# Editing a minibinder against a Streptomyces SDR oxidoreductase

The target, an SDR family NAD(P)-dependent oxidoreductase from Streptomyces: MRGVLCGRPVVVADWDTVYELNLRYVARAVRRVLRLFLEQGTGGNIVGIGSVTGFMAAPMQAGYGAAKAGLHSLARTVAAEYAADGIRMNVVAGGAISTAVNAGPSDAWVPEIPAGRYGTSEEMAAAAVYLASDESRYVTGQQIVLDGGV

The 70-residue starting binder: MSEAEKLAKLIKKRRKKKLRRKGYKIKSDEDLNQIVFTPSDDLSEIDEPFKQLGNKKPVNVLISSSDSDN

A model of the two together, with the target as the first chain:
């Protein structure tokens, strides 16, 4: 059995680390925030950062994708359960985004992106700002997917 | 700085710009009415900042936990 599921180990990582950083921490943060929102009675808004790996096959990223699928599911359930309390939760789900981690090597995935390029962190930020604003007040339990048409 | 933290800073910068274009006076991060979490943050320390912001209007919470590599 390999040291990671379905891929080469990047840092000899295990499922516990990937789960903790990408789902468990988020769930704990959401739980505490919901308690505070309800205690103060003001409603509230939560924006999470997801990934297309939560609903598309991503070789070598099985654990990450599983954690992100859990995040997307958590957001839908929280949104449905707390909408009556004026609480929204939505996710920005990125595809291939050019970041400092991805900025070094040329990536062969560009030919598979209909838009012909990676997205940018600024484009991710724009979607998050929309979901943080009152302009999205009827949007809850949803994800905005930024993948260039993949 | 992690990619999650870098994205959170970009979001903050863009929110400041948008609110300023709408005529709001944004002089500090506290004016954003926003709390940000990354996995490096200690959840036991959120109550005080949250109570300072949330008593008057809904707080915007950003949870930025996405790094493509662990």
């Amino acid at each position: 059995m390999r040291g990671v599921l379905c891929g080469r180990p990047v840092v000899v990582a295990d499922w516990d680390t990937v789960y903790e950083l990408n789902l468990r921490y988020v769930a704990r943060a959401v739980r505490r925030v919901l308690r505070l929102f309800l205690e103060q009675g003001t409603g509230g808004n939560i924006v999470g950062i997801g990934s297309v790996t939560g609903f598309m096959a991503a070789p070598m990223q099985a654990g990450y994708g599983a954690a992100k699928a859990g995040l997307h599911s958590l957001a839908r359930t929280v949104a449905a359960e707390y909408a009556a309390d004026g609480i929204r939760m939505n996710v920005v789900a990125g595809g291939a985004i050019s970041t400092a981690v991805n900025a070094g090597p040329s990536d062969a995935w560009v030919p598979e992106i209909p838009a012909g390029r990676y997205g940018t962190s600024e484009e991710m930020a724009a979607a998050a700002v929309y979901l943080a604003s009152d302009e999205s007040r009827y949007v809850t339990g949803q994800q905005i997917v930024l993948d260039g048409g993949v | 700085m992690s990619e999650a933290e870098k994205l959170a800073k970009l979001i903050k910068k863009r929110r400041k710009k948008k609110l300023r274009r709408k005529g709001y006076k944004i002089k500090s991060d506290e004016d954003l009415n926003q709390i940000v979490f990354t996995p490096s943050d200690d959840l036991s320390e959120i109550d005080e900042p949250f109570k300072q912001l949330g008593n008057k209007k809904p707080v915007n919470v950003l949870i930025s936990s996405s790094d493509s590599d662990n």

In the starting complex, the binder's first helix lay along target residues Ser121 to Val129. A long binder loop crossed the target helix bearing Tyr25, Arg32, Val33 and Phe37, and the binder's second strand paired with the target strand from Asn45 to Ile49.

Nothing was tested at the bench: all structures and effects on binding were computed. Each step edited the parent sequence, the best design up to that point, and was compared with it. Target residues are identified as such; all others belong to the binder.

## Step 1: S65D/S66M

S65D/S66M ranked lower and was dropped. In the loop after the second strand, Ser66 had hydrogen-bonded to target Tyr64. Methionine, lacking a hydroxyl, only grazed target Ile97 and Ser121, while Asp65 made contacts as faint as its predecessor's. The lost bond may explain the decline.

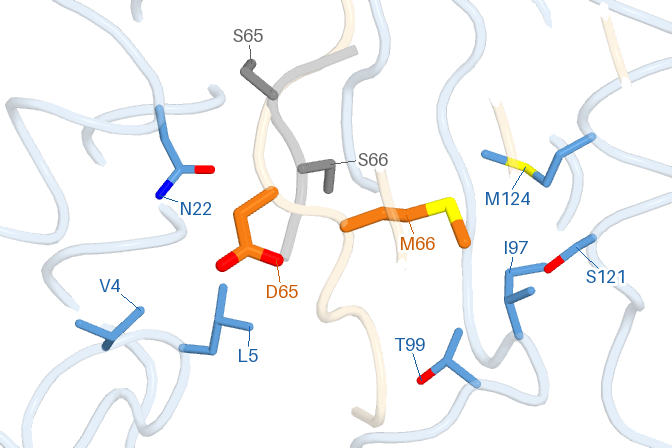
S65D/S66M near target Asn22, Ile97 and Ser121, with old side chains gray, new ones orange and target residues blue. Dashes in these pictures mark polar contacts in a single prediction; only those that persist from model to model count as bonds in the text.

## Step 2: F37L/N60L

With F37L/N60L, predicted affinity increased, and this design became the parent sequence. In the second strand, Asn60 had hydrogen-bonded to target Asn45. Leu60 instead packed against target Val33 and Ile46 and formed backbone hydrogen bonds with target Asn45 and Val47.

Those contacts had belonged to Val61, suggesting that the strand had slipped by one residue and turned the leucine toward a hydrophobic patch. In the first strand, Leu37 gave up the phenylalanine's packing on target Tyr25 and Val33. N60L therefore seemed the likelier contributor, although it was not tested alone.

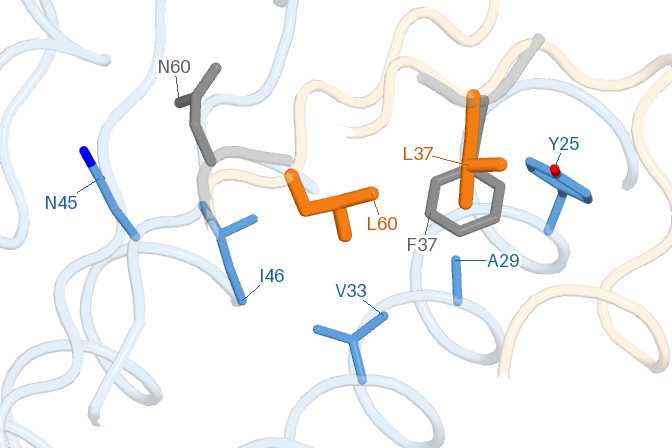
F37L/N60L with target Tyr25, Val33, Asn45 and Ile46, the old binder superimposed on the new pose.

## Step 3: R14E/Q34M/K56E

R14E/Q34M/K56E gave a better predicted binder, and all three edits were carried forward. In the helix, Glu14 kept the arginine's contact with target Val129 but lost target Ala126, while Lys18 gained packing on that valine. Met34 had no lasting contact, and position 56 still just brushed target Thr42. These changes offered no clear explanation for the gain.

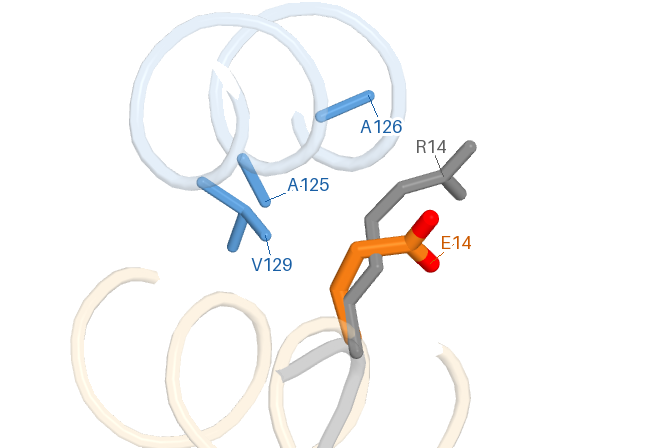
R14E beside target Ala125, Ala126 and Val129.

## Step 4: P39M/V59Q/D69H

The edits P39M/V59Q/D69H were computed to be unfavorable and were discarded. Met39 preserved the loop's contact with target Leu21, Gln59 added a hydrogen bond to target Asn45, and His69 reached target Tyr64. However, Lys57 and Pro58 lost their hold on target Thr42. The additions may not have compensated for a disturbed entry into the strand.

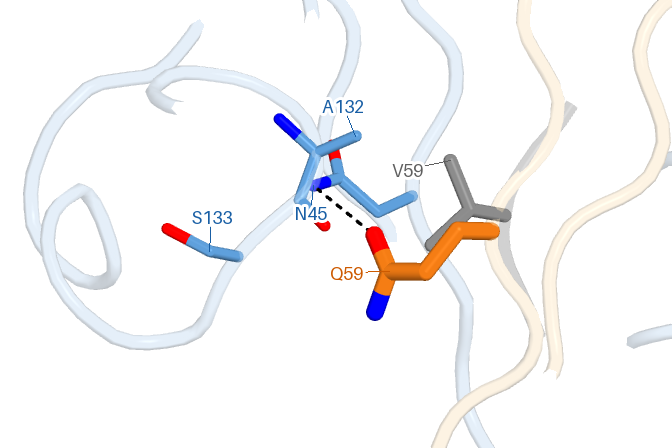
V59Q beside target Asn45, Ala132 and Ser133.

## Step 5: E14R/L60D/S66D

E14R/L60D/S66D was less likely to bind, by the model, and the parent sequence stood. Asp60 retained the strand's backbone bonds but lost target Ile46 and put a carboxylate against target Val33, where shedding water would probably be costly. Asp47 also lost its salt bridge to target Arg32. Arg14 regained target Ala126, and Asp66 remained peripheral.

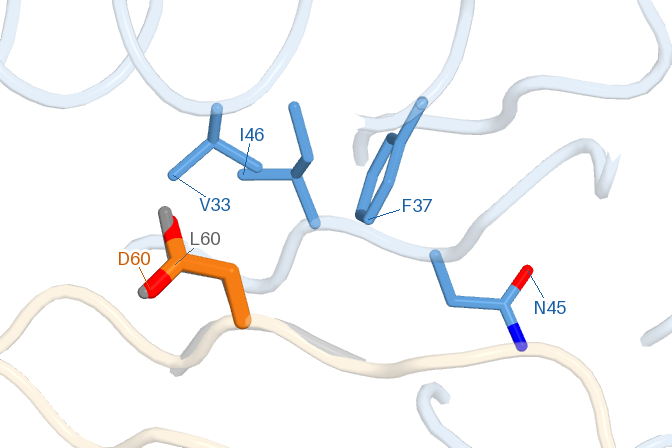
L60D among target Val33, Phe37, Asn45 and Ile46.

## Step 6: K51E/L60V/S64A

After K51E/L60V/S64A, predicted affinity was essentially unchanged, and the edits were not kept. Val60 maintained the strand pairing and packed on target Val33 and Phe37, so a smaller aliphatic side chain appeared adequate. Ala64 gave up hydrogen bonds to target Asn22 and Lys68, and Glu51 lost a faint contact with target Gln40, at no evident net cost.

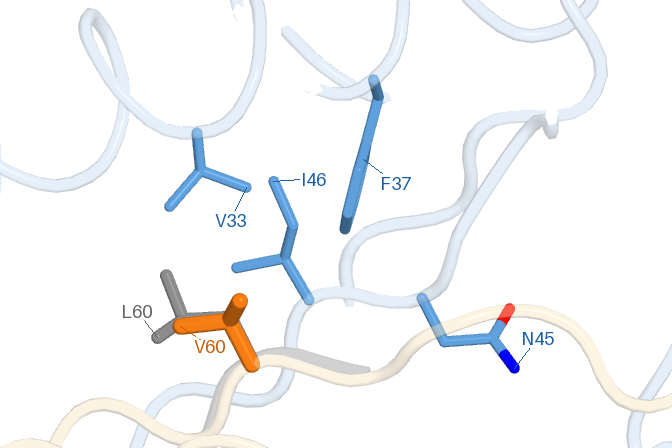
L60V with target Val33, Phe37, Asn45 and Ile46.

## Step 7: E3A/L62E

E3A/L62E ranked level with the parent sequence, which was retained. Ala3 still touched target Thr99. Glu62 exchanged packing on target Ala29 for target Val26 and kept the backbone bonds to target Val47 and Ile49. This strand position seemed able to accept a charge, perhaps because its main contribution came from the backbone.

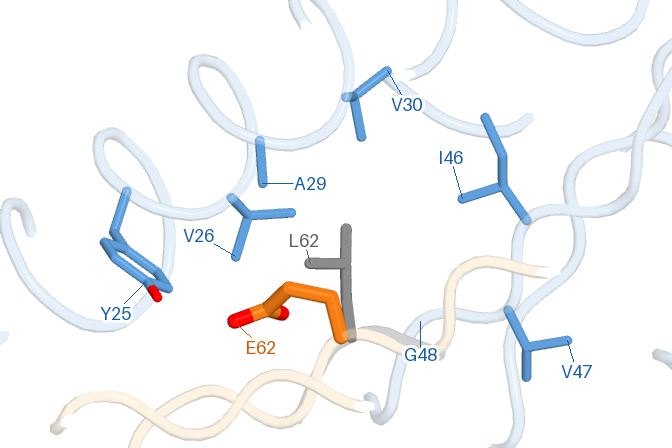
L62E near target Val26, Ala29 and Val47.

## Step 8: I46V/L60P

I46V/L60P produced a far poorer predicted binder and was rejected. Val46 preserved the loop's contact with target Arg32. Pro60, however, left the hydrophobic patch for target Asn45 and Ala132 and lost the backbone bonds to target Asn45 and Val47. Proline has no amide hydrogen to donate and fits strands poorly, so disrupted pairing was the probable cause.

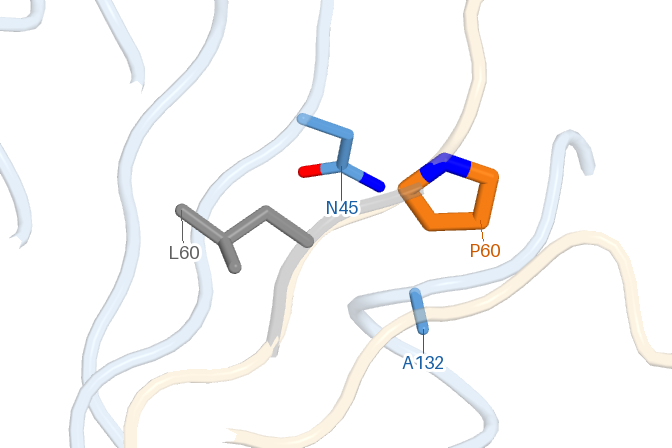
L60P with target Asn45 and Ala132, the old binder superimposed on the new pose.

## Step 9: N55T/V59I

N55T/V59I was computed to be neutral and was set aside. Thr55 grazed target Thr42 as the asparagine had, and Ile59 packed on target Ala132 as the valine had. Both valine and isoleucine suit a strand, and the extra carbon found no new partner.

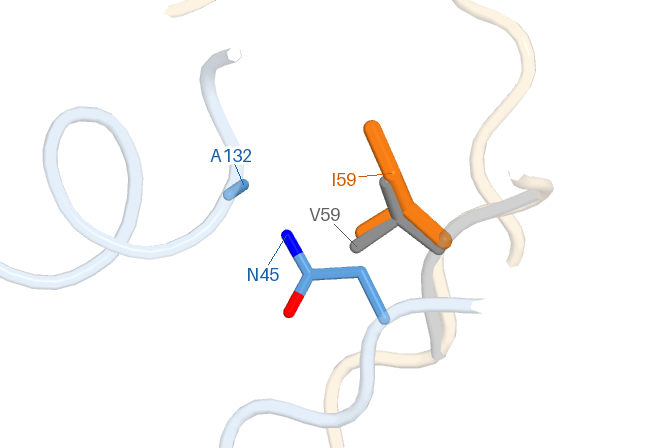
V59I next to target Asn45 and Ala132.

## Step 10: E14R/V61A

With E14R/V61A, the design was about as likely to bind, by the model, so the parent sequence stayed. Arg14 again added target Ala126 to its contact with target Val129. Position 61 only skimmed target Val47, whether valine or alanine. Unless the edits offset each other, the charge at position 14 mattered little, which cautioned against crediting R14E for step 3.

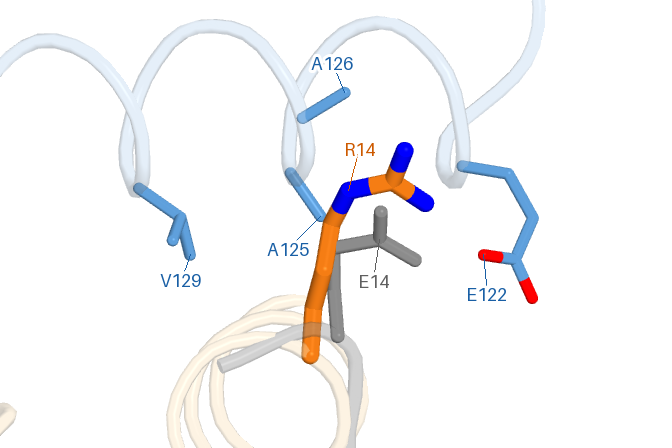
E14R near target Glu122, Ala126 and Val129.

## Step 11: K57T/I63V

K57T/I63V ranked higher and became the new parent sequence. Lys57 had made a backbone bond with target Thr42; Thr57 instead packed on target Gly44 and hydrogen-bonded to target Asp134. A short side chain with a hydroxyl plausibly suited this approach to the strand.

Val63 kept the contact with target Ile49. Elsewhere, Leu7 gained target Met124, and Ile46 settled onto target Ala29 and Val33. The gain could not be assigned to either edit alone.

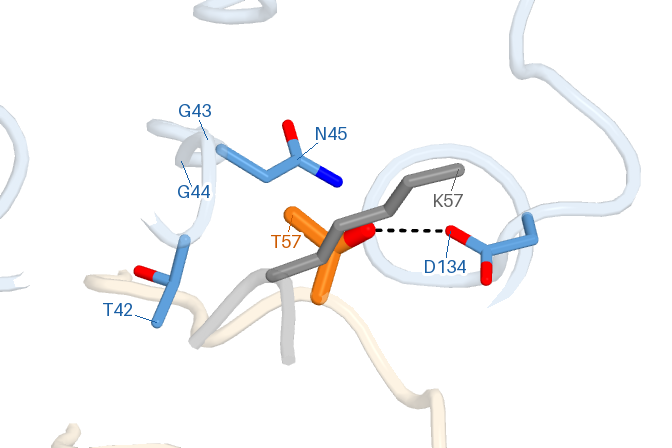
K57T among target Thr42, Gly44 and Asp134.

## Step 12: K18L/T57I/L60S

Predicted affinity decreased sharply with K18L/T57I/L60S, and none of these edits was kept. Leu18 could not continue the lysine's salt bridge to target Glu135, nor Ile57 the threonine's hydrogen bond to target Asp134. Ser60 held the strand pairing but lost target Ala29. Polar partners had been removed beside acids and a hydroxyl placed on a nonpolar patch, and each mismatch may have contributed.

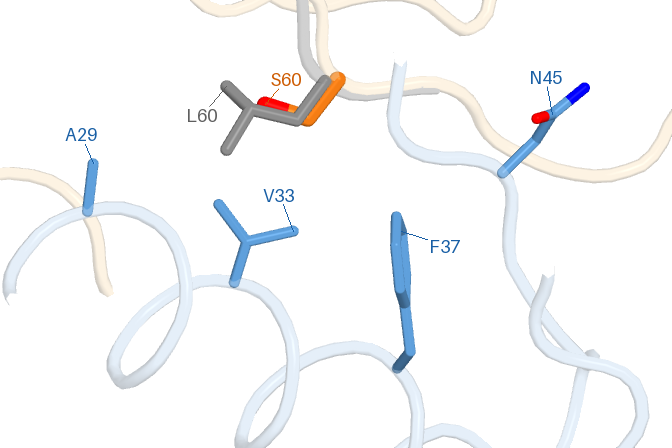
L60S with target Ala29, Val33, Phe37 and Asn45.

## Step 13: I11M/L37W

I11M/L37W was computed to be strongly unfavorable and was dropped. Met11 kept the helix's packing on target Ala125 and Ala128 and added target Val129. Trp37 packed on target Tyr25 and made a backbone hydrogen bond to it, but Asp41 lost its own bond there and Pro49 left target Gln40. The bulky indole may have displaced the loop, though the contacts did not account for so large a decline.

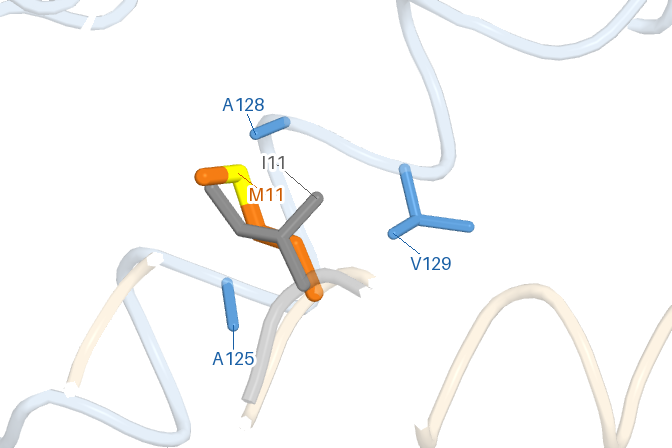
I11M against target Ala125, Ala128 and Val129.

## Step 14: E48T/F50W

E48T/F50W was a comparable predicted binder and did not replace the parent sequence. Trp50 still covered target Val33 and Phe37, but lost target Leu36 and the backbone bond to target Gln40. Thr48 shed a marginal contact with target Leu36. The loop apparently had room for a larger ring without profiting from it.

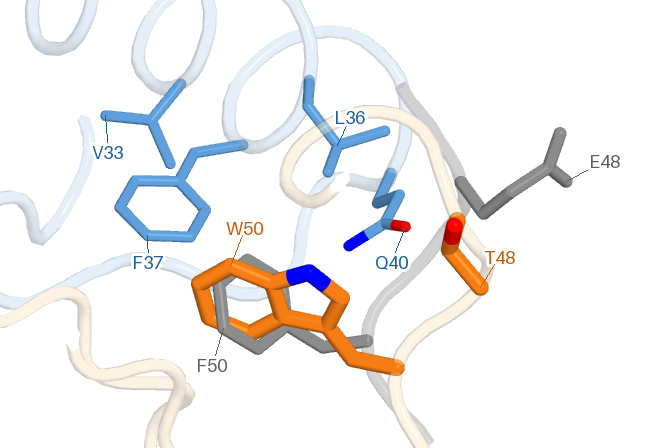
E48T/F50W near target Val33, Leu36, Phe37 and Gln40.

## Step 15: D67I/S68G

The ranking held steady with D67I/S68G, and the edits were left behind. In the C-terminal tail, Ile67 traded a hydrogen bond to target Gln61 for packing on that residue and target Tyr64. Gly68 lost the serine's contact with target Val101. Either these exchanges balanced or this part of the tail contributed little.

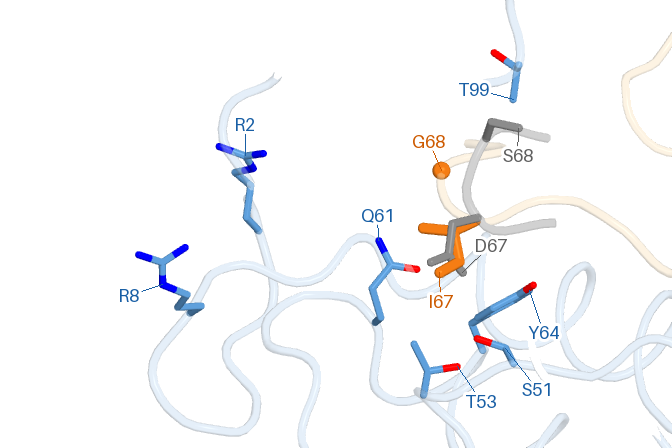
D67I/S68G near target Gln61, Tyr64 and Thr99.

## Step 16: K18R/F50Q

K18R/F50Q left predicted affinity about where it was, and the parent sequence remained. Arg18 kept target Val129 and swapped the salt bridge with target Glu135 for a hydrogen bond to the backbone of target Ala126. Gln50 gave up the phenylalanine's packing on target Val33, Leu36 and Phe37, while Pro49 picked up the leucine. Despite its extensive contacts, the ring appeared dispensable in this combination.

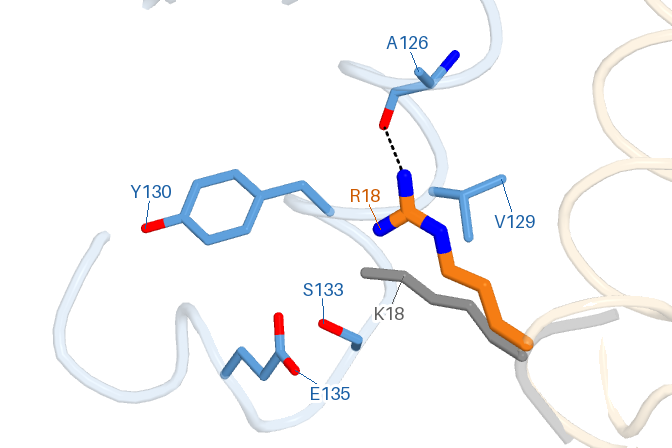
K18R with target Ala126, Val129 and Glu135.

## Step 17: I46E/F50T/L60Y

The I46E/F50T/L60Y design ranked lower and was not adopted. Glu46 made a backbone bond to target Arg32 but lost packing on target Ala29 and Val33. Thr50 also left the hydrophobic patch for that arginine. Tyr60 stayed paired in the strand, exchanging target Ala29 for target Phe37. Since step 16 had tolerated losing Phe50, the edits at 46 and 60 were the stronger suspects.

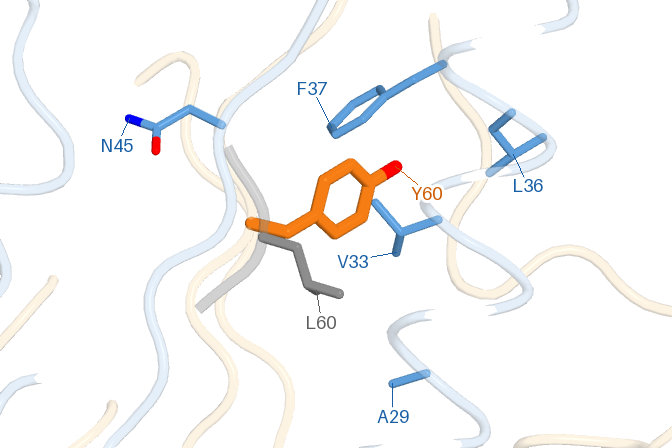
L60Y among target Ala29, Val33, Leu36 and Phe37.

## Step 18: L60S/S66M

L60S/S66M was a poorer predicted binder and was discarded. As in step 12, Ser60 kept its backbone bonds but lost target Ala29, and Ile46 came away from target Ala29 and Val33. The repetition suggested that Leu60 helped seat the neighboring loop. Met66 made only glancing contacts, and because it had also featured in step 1, it could have shared responsibility.

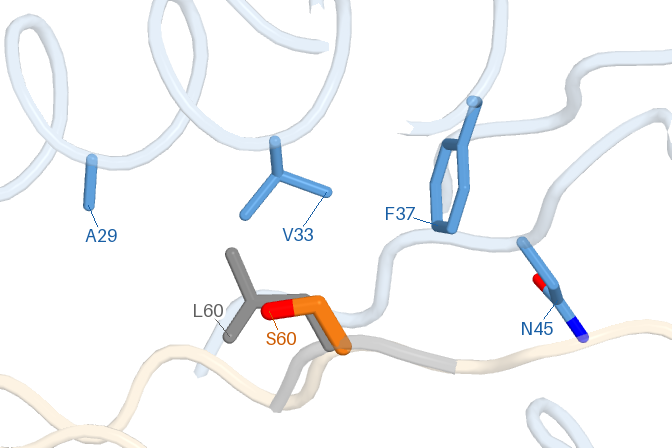
L60S near target Ala29, Val33 and Asn45.

## Step 19: L7V/L10I/P39T

L7V/L10I/P39T made the design less likely to bind, by the model, and was not retained. Leu7 had reached target Ile49, Met124 and Ala125, whereas the shorter Val7 packed only on target Ser121. Ile10 added target Ala125, and Thr39 kept target Leu21. Lost reach at position 7 was a plausible cause, and valine and isoleucine also favor a helix less than leucine does.

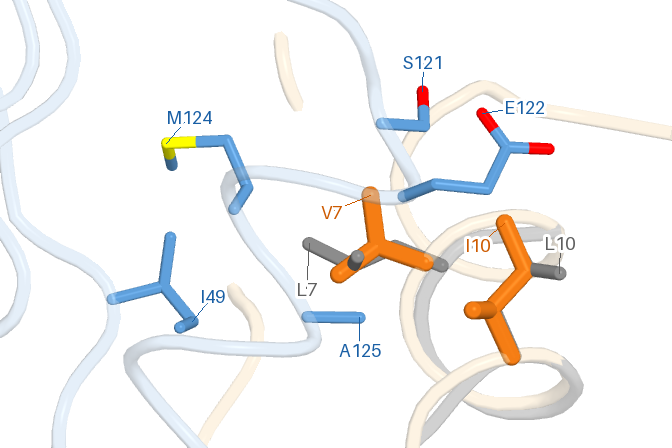
L7V/L10I with target Ile49, Ser121, Met124 and Ala125.

## What the target wants

The best design came from step 11 and carried R14E/Q34M/F37L/K56E/K57T/N60L/I63V. It ranked far higher than the start, and its interface was predicted with confidence.

Its sequence: MSEAEKLAKLIKKERKKKLRRKGYKIKSDEDLNMIVLTPSDDLSEIDEPFKQLGNETPVLVLVSSSDSDN

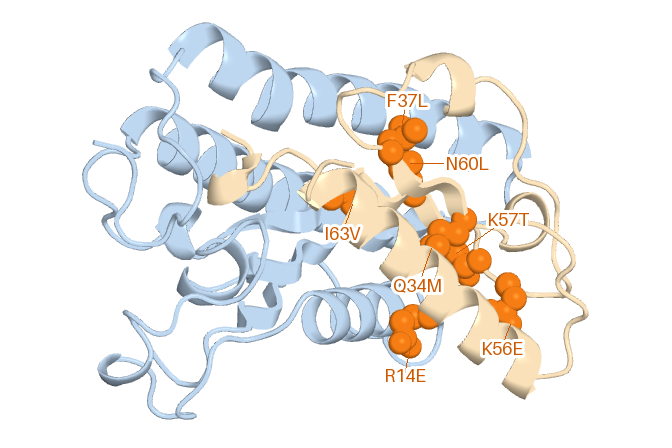
The final complex, with the target pale blue, the binder pale orange and side chains that differ from the start as orange spheres.

The predictions favored a binder strand paired with target Asn45, Val47 and Ile49 through the backbone at positions 60 and 62. Position 60 suited an aliphatic side chain, leucine or valine, facing target Val33. Every design with aspartate, serine, tyrosine or proline there ranked lower, although each carried other edits too.

Around this strand, the predictions favored Ile46 on target Ala29 and Val33, and Leu7 reaching target Ile49, Met124 and Ala125, with Ile11 on target Ala125 and Ala128. Beside target Asp134 and Glu135, they favored polar partners: threonine at 57 and a basic residue at 18. Positions 14, 50, 61, 67 and 68 appeared more permissive.

The changes to avoid, by these predictions, were proline in the paired strand, polar groups at 46 or 60, a shorter side chain at 7, and hydrophobic replacements beside the two acids. Met11 combined with Trp37 was also strongly disfavored, despite the contacts those residues added.